# Side-chain substitutions in a minibinder for a Nif11 domain protein

The target is a Nif11 domain-containing protein from Synechococcales, and the sequence here may be one domain of it. Its site is mostly helical, with some loop residues, and mixes hydrophobic side chains with histidines and charged groups.

Target sequence: MSQANLDRFLQEARTNTSLSDRMKEVRSHDELIKLAAEHGHELSKPTVMRHHFHRLAGMSDNELADLGHDVFDRNFSDVFIGSFI

Starting minibinder, 85 residues: SSAREREIIDLATFMAEQMVEYAKVKSPGEFELAEAVFGRRTRLHAKKQGFSKKEKRLAAKAFKRVGKELGKESAVAKAVEAVLQ

In silico complex, binder last:
């Protein structure tokens, strides 16, 4: 699956509050992929994980520290959404 | 305390599981990126929380255990090094 599919999913998530609210409840990349599929977006796990870690790698030490541990505690709330988008 | 030690072990276990999951991505450059992010995040978290020497060893032990159990010891090696600094 391609980055274009992920870009379309993220664009919908920015304007669809029902989708964005549900994204705050996911706990893993697999759950995010299932949610995206429910909304018509086919995502692959390598693409989602690659995107996520490239976002994290671009963060400053302060930004990364301010995410707290929730990014790694299976909590994909606002912290995940911010670090993913 | 034992509650704090349990939280450290649970967090380290979860982080190690994420490191192993990302190690299944087949792009070597992306894996090196993820290793750097996990190591950097681990070091910053330990510093912010003021981990004692014992607490650092608890986290490192949890990382090693998960890496061994999931057959991906190399996936956690940087995080082990980072937390013991």
């Amino acid at each position: 699956m391609s980055q274009a599919n992920l870009d379309r999913f993220l664009q919908e998530a920015r304007t669809n509050t029902s989708l964005s609210d549900r994204m705050k409840e996911v706990r893993s990349h697999d759950e995010l992929i299932k949610l995206a599929a429910e909304h018509g977006h086919e995502l692959s796990k390598p693409t989602v994980m690659r995107h996520h870690f490239h976002r994290l790698a671009g963060m400053s030490d302060n930004e990364l520290a301010d995410l707290g541990h929730d990014v790694f505690d299976r909590n994909f709330s606002d912290v995940f959404i911010g670090s993913f988008i | 305390s034992s509650a704090r030690e349990r939280e450290i072990i649970d967090l380290a276990t979860f982080m190690a599981e994420q490191m192993v999951e990302y190690a299944k991505v087949k792009s070597p450059g992306e894996f090196e990126l993820a290793e750097a992010v996990f190591g950097r995040r681990t070091r910053l978290h330990a510093k912010k929380q003021g981990f004692s020497k014992k607490e650092k060893r608890l986290a490192a032990k949890a990382f090693k255990r998960v890496g061994k159990e999931l057959g991906k010891e190399s996936a956690v090696a940087k995080a082990v090094e980072a937390v013991l600094q």

All structures and binding effects described here are computed, not measured. Each step makes one or two substitutions in the template, meaning the best binder so far, and is compared with it.

## 1. R40I and R41K

Q: Could R40I and R41K, in helix 2, cost the binder some of its grip on the target?

A: Yes, the predicted grip loosens, and the template stays. Binder Arg40 forms a salt bridge with target Asp61, and both arginines rest on target Leu64 and hydrogen-bond to the target's backbone. The variant cannot be placed reliably, so its contacts are unknown. Isoleucine cannot form a salt bridge, but either substitution could be responsible.

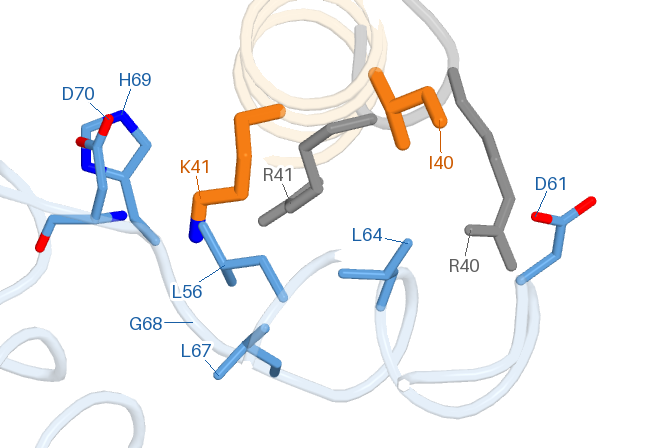
R40I and R41K near target Asp61, Leu64 and Gly68, with old side chains gray, new ones orange and target residues blue. Only one of the repeated predictions is pictured each time, with dashes for its possible hydrogen bonds; the text follows the consensus of the predictions, so the two can differ.

## 2. F38V and R41Y

Q: In the computational model, do F38V and R41Y, in helix 2, tighten or loosen the complex?

A: They tighten it, and both enter the template. Binder Phe38 lies against target Phe53, which the smaller valine only grazes. Tyr41 keeps the arginine's contact with target Leu64 and trades a hydrogen bond to the target's Gly68 backbone for packing against its Leu67. Binder Gln18 also gains a hydrogen bond to target His29. An aromatic ring plausibly suits the leucines, though neither substitution is tested alone.

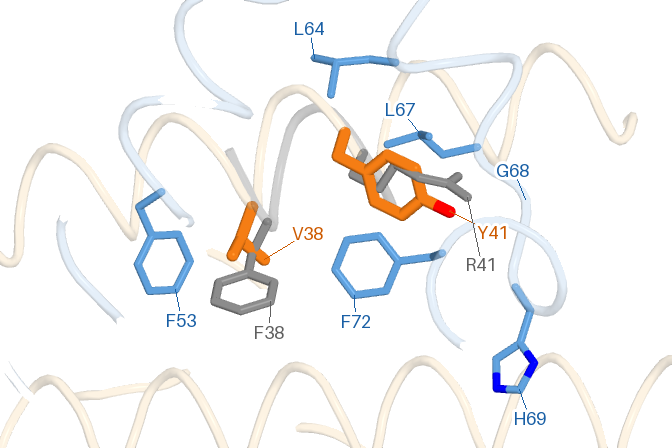
F38V and R41Y with target Phe53, Leu64, Leu67 and Gly68.

## 3. L44M

Q: What does L44M, in helix 2, do to the binder's affinity?

A: It lowers the predicted affinity, so leucine stays. Both side chains lie against target Asp61 and Ala65, and the contacts do not explain the difference.

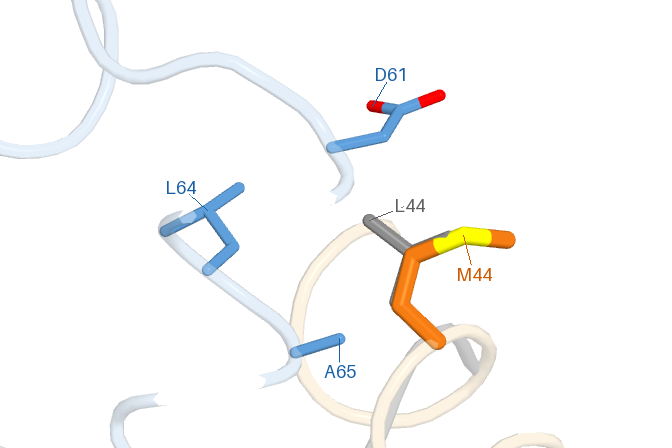
L44M beside target Asp61, Leu64 and Ala65.

## 4. Q18R

Q: True or false: relative to the template, Q18R in helix 1 would favor binding.

A: True, by a large predicted margin, and Arg18 joins the template. The glutamine's hydrogen bond to target His29 gives way to a light touch on target Phe72. Binder Phe14, Tyr22 and Val25 gain contacts with target His69, His29 and Lys45, respectively. Meanwhile, binder Glu21 leaves target Lys45 and Met49, and Tyr22 leaves target Arg50. The benefit may come from this resettling of helix 1 more than from arginine's own contact.

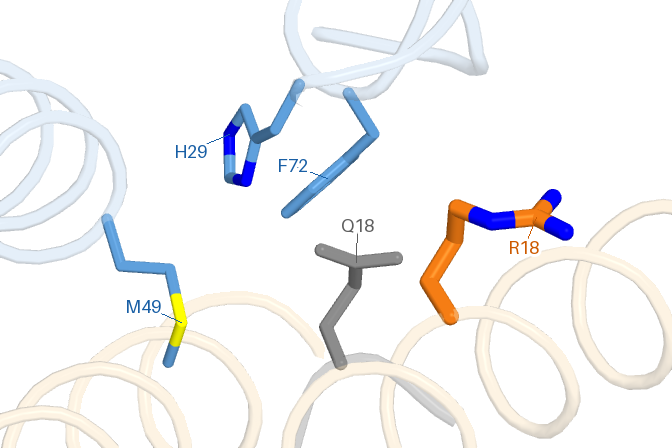
Q18R among target His29, Met49 and Phe72.

## 5. F31S and K48R

Q: Could F31S and K48R, in helix 2, weaken the binder's hold?

A: Yes, the modelled hold weakens greatly, and neither is kept. Serine loses Phe31's faint contact with target Met49. Arg48 preserves the lysine's salt bridge to target Asp66 and its contact with target Ala65, but no longer packs against the aspartate. Binder Phe14, Val25 and Ser27 also lose contacts, although Leu44 reaches target Leu64. The cost cannot be assigned to either substitution.

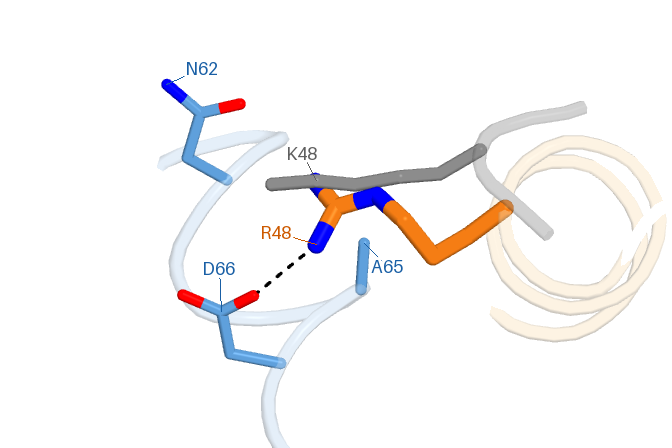
K48R near target Asn62, Ala65 and Asp66.

## 6. L33Y

Q: Does L33Y, in helix 2, tighten or loosen the modelled complex?

A: It loosens it sharply, so Leu33 remains. Both residues meet target Phe53 and His54. Tyrosine leaves target Arg50, reaches target Ala57 and hydrogen-bonds to the histidine. Binder Glu21 regains its salt bridge, but Tyr22 and Val25 lose packing, suggesting that the bulky ring makes local gains at the expense of helix 1.

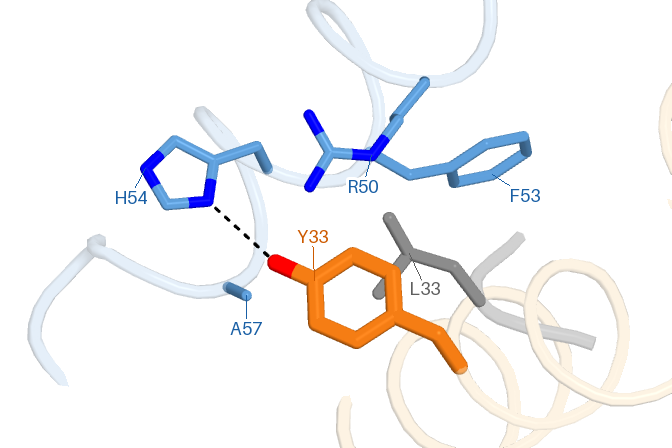
L33Y with target Arg50, Phe53, His54 and Ala57.

## 7. F31W

Q: How does F31W, in helix 2, affect affinity?

A: Predicted affinity falls steeply, and the template keeps Phe31. Phenylalanine brushes target Met49, whereas tryptophan finds no lasting contact. Binder Tyr22 leaves target His29, and Val25 leaves target Lys45 and Met49. Phe31 may help position its neighbors in a way that neither tryptophan nor serine reproduces.

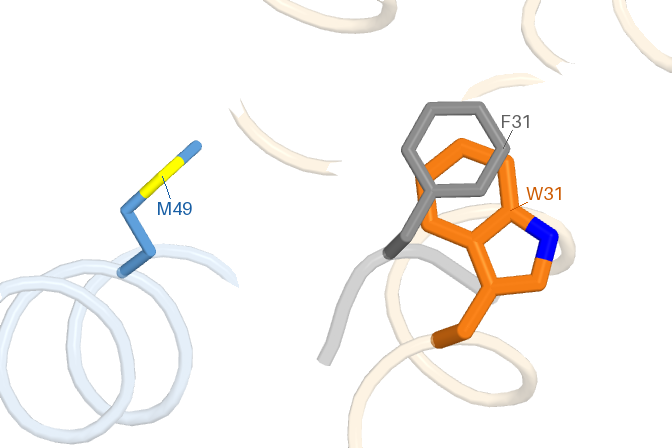
F31W and target Met49.

## 8. R18V and Y22T

Q: True or false: R18V with Y22T, in helix 1, would improve on the template's binding.

A: False; the pair is predicted to disfavor binding strongly and is dropped. Val18 meets target Phe53 in place of arginine's light contact with target Phe72. Binder Tyr22 spans target His29, Met49 and Phe53, while threonine reaches only the methionine. Shorter side chains probably fill this region less well, though their effects are not separated here.

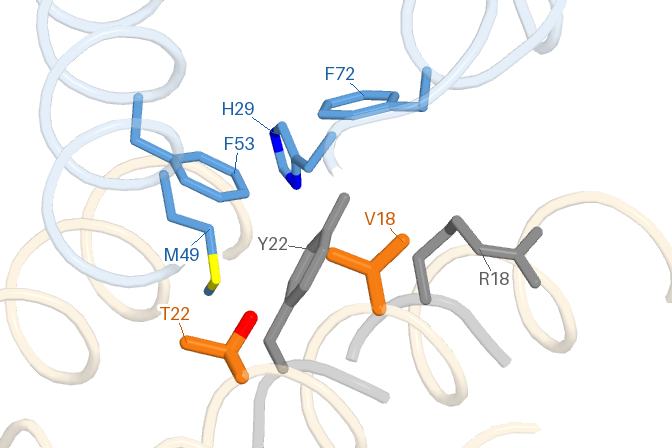
R18V and Y22T with target His29, Met49, Phe53 and Phe72.

## 9. Y22F

Q: Could Y22F, in helix 1, cost the binder some grip?

A: Yes, a great deal of its predicted grip, so Tyr22 stays. Phenylalanine still covers target Met49 and Phe53 but misses target His29, and binder Val25 and Glu30 lose packing too. Only the hydroxyl is removed, which suggests that this polar tip helps seat the ring and its surroundings.

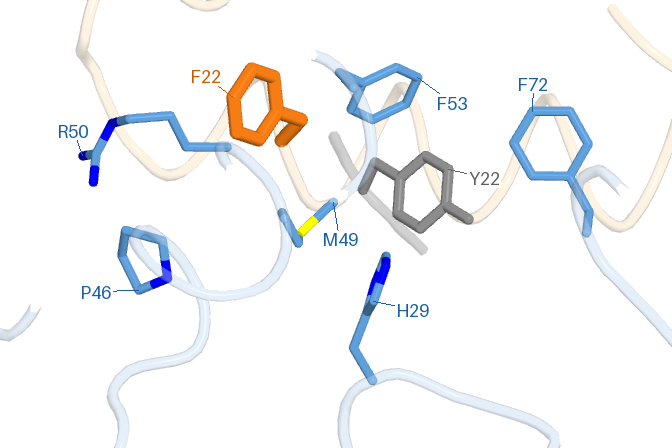
Y22F among target His29, Met49, Phe53 and Phe72.

## 10. R18M

Q: In the model, does R18M in helix 1 make the complex tighter or looser?

A: Much looser, and Arg18 is retained. Methionine packs against target Phe53 and Phe72, where arginine only skims the latter. Yet binder Glu21 returns to target Lys45 and Met49, while binder Phe14, Tyr22 and Val25 lose contacts, largely reversing step 4. Arginine's charge or reach may support a better overall fit than local hydrophobic packing does.

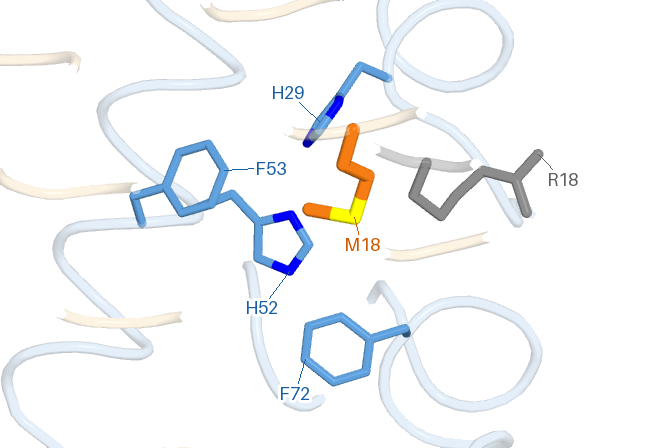
R18M with target His29, His52, Phe53 and Phe72.

## 11. L11F

Q: What does L11F, in helix 1, do to affinity?

A: It raises the predicted affinity, and Phe11 is carried forward. Both side chains rest on target His69, and binder Leu44 gains contact with target Leu64. A flat aromatic ring may match the histidine better than branched leucine does.

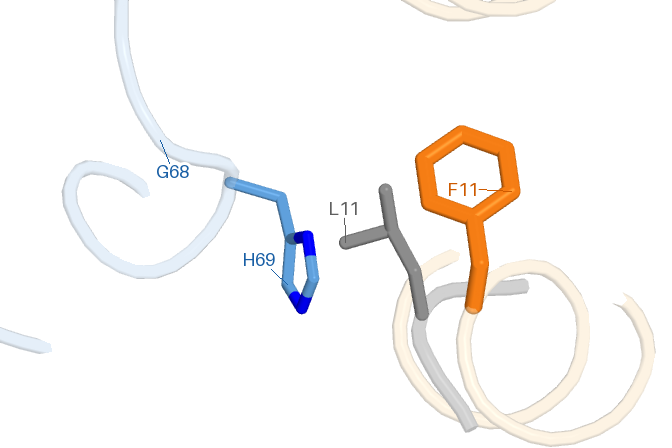
L11F beside target Gly68 and His69.

## 12. A34Y

Q: True or false: compared with the template, A34Y in helix 2 would favor binding.

A: False; computed binding is far weaker, and Ala34 stays. Tyrosine keeps alanine's contact with target Phe53 and adds target Met49, but binder Val25 comes away from target Lys45, Pro46 and Met49. The large ring probably props apart surfaces that a methyl group allows to meet.

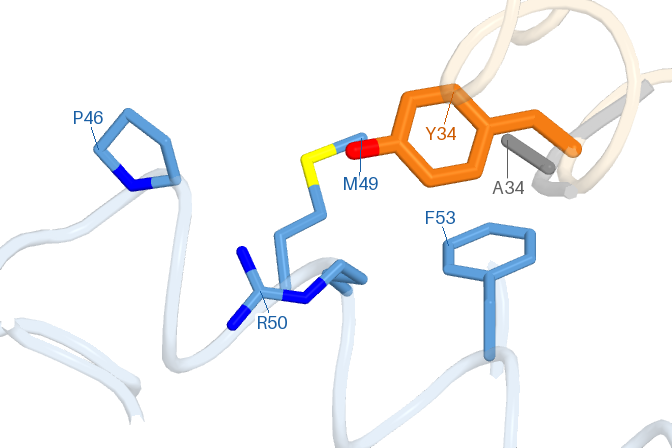
A34Y with target Pro46, Met49, Arg50 and Phe53.

## 13. F14I and R40K

Q: Could F14I in helix 1 and R40K in helix 2 loosen the binder's grip?

A: Yes, the predicted loss is large, and both are discarded. Binder Phe14 covers target His69, Phe72 and Asp73, while isoleucine touches only the aspartate. Lys40 keeps the salt bridge to target Asp61 and the contact with target Leu64, but lacks arginine's hydrogen bonds to the target backbone at Ala57 and Met59. Binder Tyr22 also loses its hydrogen bond to the backbone of target Phe72. Either substitution could contribute.

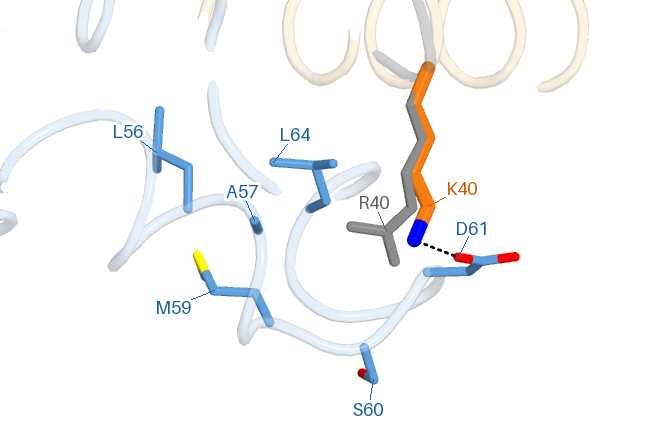
R40K near target Ala57, Met59, Asp61 and Leu64.

## 14. E69K

Q: Does E69K, in the binder's helix 3, tighten or loosen the complex?

A: Neither; modelled binding is about the same, and the template stands. Neither glutamate nor lysine makes lasting contact with the target, which probably explains why the charge reversal is tolerated.

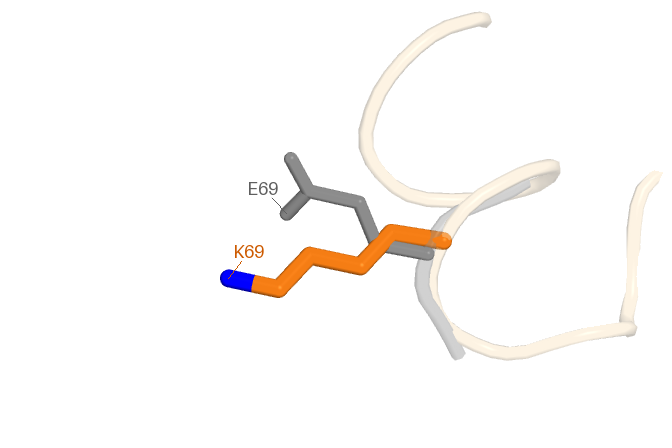
E69K, with no target residue close enough to be drawn.

## 15. E30D

Q: What does E30D, in helix 2, do to the binder's affinity?

A: Nothing meaningful; predicted affinity holds steady, and Glu30 stays. The shorter acid loses target Met49 but keeps contact with target Pro46 and the salt bridge to target Arg50, which may be what matters most. Binder Leu33 leaves that arginine, while binder Glu21 pairs with target Lys45 and approaches the like-charged target Asp30.

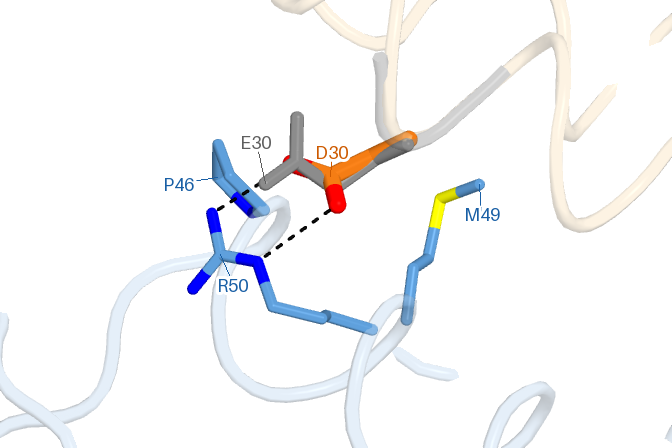
E30D beside target Pro46, Met49 and Arg50.

## 16. E30R

Q: True or false: E30R, at the same position, would favor binding relative to the template.

A: False; it is predicted to disfavor binding heavily and is not kept. Arginine loses the glutamate's packing and its salt bridge to target Arg50. Binder Val38 and Tyr41 gain contacts, but Tyr22, Ser27 and Leu33 lose some. Since aspartate is tolerated, the likely problem is a positive charge where target Arg50 favors a negative one.

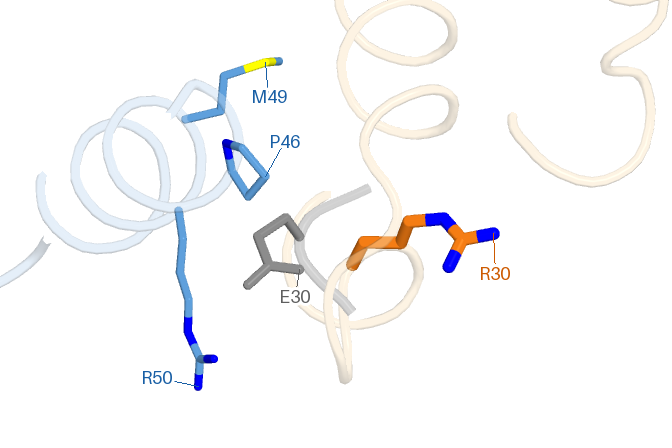
E30R beside target Pro46, Met49 and Arg50.

## 17. F14D

Q: Could F14D, in helix 1, cost the binder some of its hold?

A: No, the predicted hold stays about as before, and the template is unchanged. Aspartate gives up target Phe72 and Asp73 but stays against target His69 and hydrogen-bonds to it, perhaps offsetting the lost packing. This hints that R40K matters in step 13, although isoleucine could not make this compensating bond.

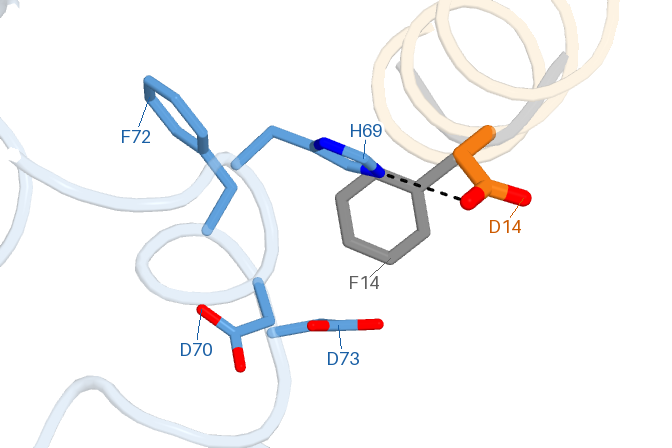
F14D with target His69, Asp70, Phe72 and Asp73.

## What this target wants from a binder

The best design is the template from step 11, carrying L11F, Q18R, F38V and R41Y. It is predicted to bind far better than the start, and its interface is modelled with confidence.

Final sequence: SSAREREIIDFATFMAERMVEYAKVKSPGEFELAEAVVGRYTRLHAKKQGFSKKEKRLAAKAFKRVGKELGKESAVAKAVEAVLQ

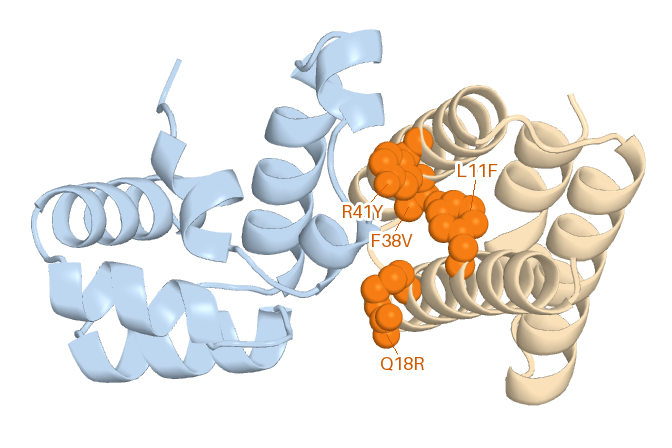
The final complex, with the target pale blue, the binder pale orange and side chains that differ from the start as orange spheres.

In the binder's helix 1, the predictions favor aromatic Phe11 against target His69, arginine at position 18, and Tyr22 with its hydroxyl intact. Binder Met15 rests on target Phe72, and Val25 covers target Lys45, Pro46 and Met49. Position 14 accepts either phenylalanine or a hydrogen-bonding aspartate.

In helix 2, they favor an acid at position 30 facing target Arg50, phenylalanine at 31 and leucine at 44. The aliphatic binder residues Leu33, Ala34 and Val37 surround target Phe53. Binder Arg40 and Lys48 pair with target Asp61 and Asp66, respectively, and also hydrogen-bond to the target's backbone. Binder Val38 and Tyr41 are favored as a pair, and both reach target Phe72 in the final model.

The predictions argue against tyrosine at binder positions 33 and 34, tryptophan at 31, arginine at 30, phenylalanine at 22, and methionine at 18 or 44. Extra contact at one position is a poor guide on its own, since several variants that gain it lose packing around binder Tyr22 or Val25 and are predicted to bind far more weakly.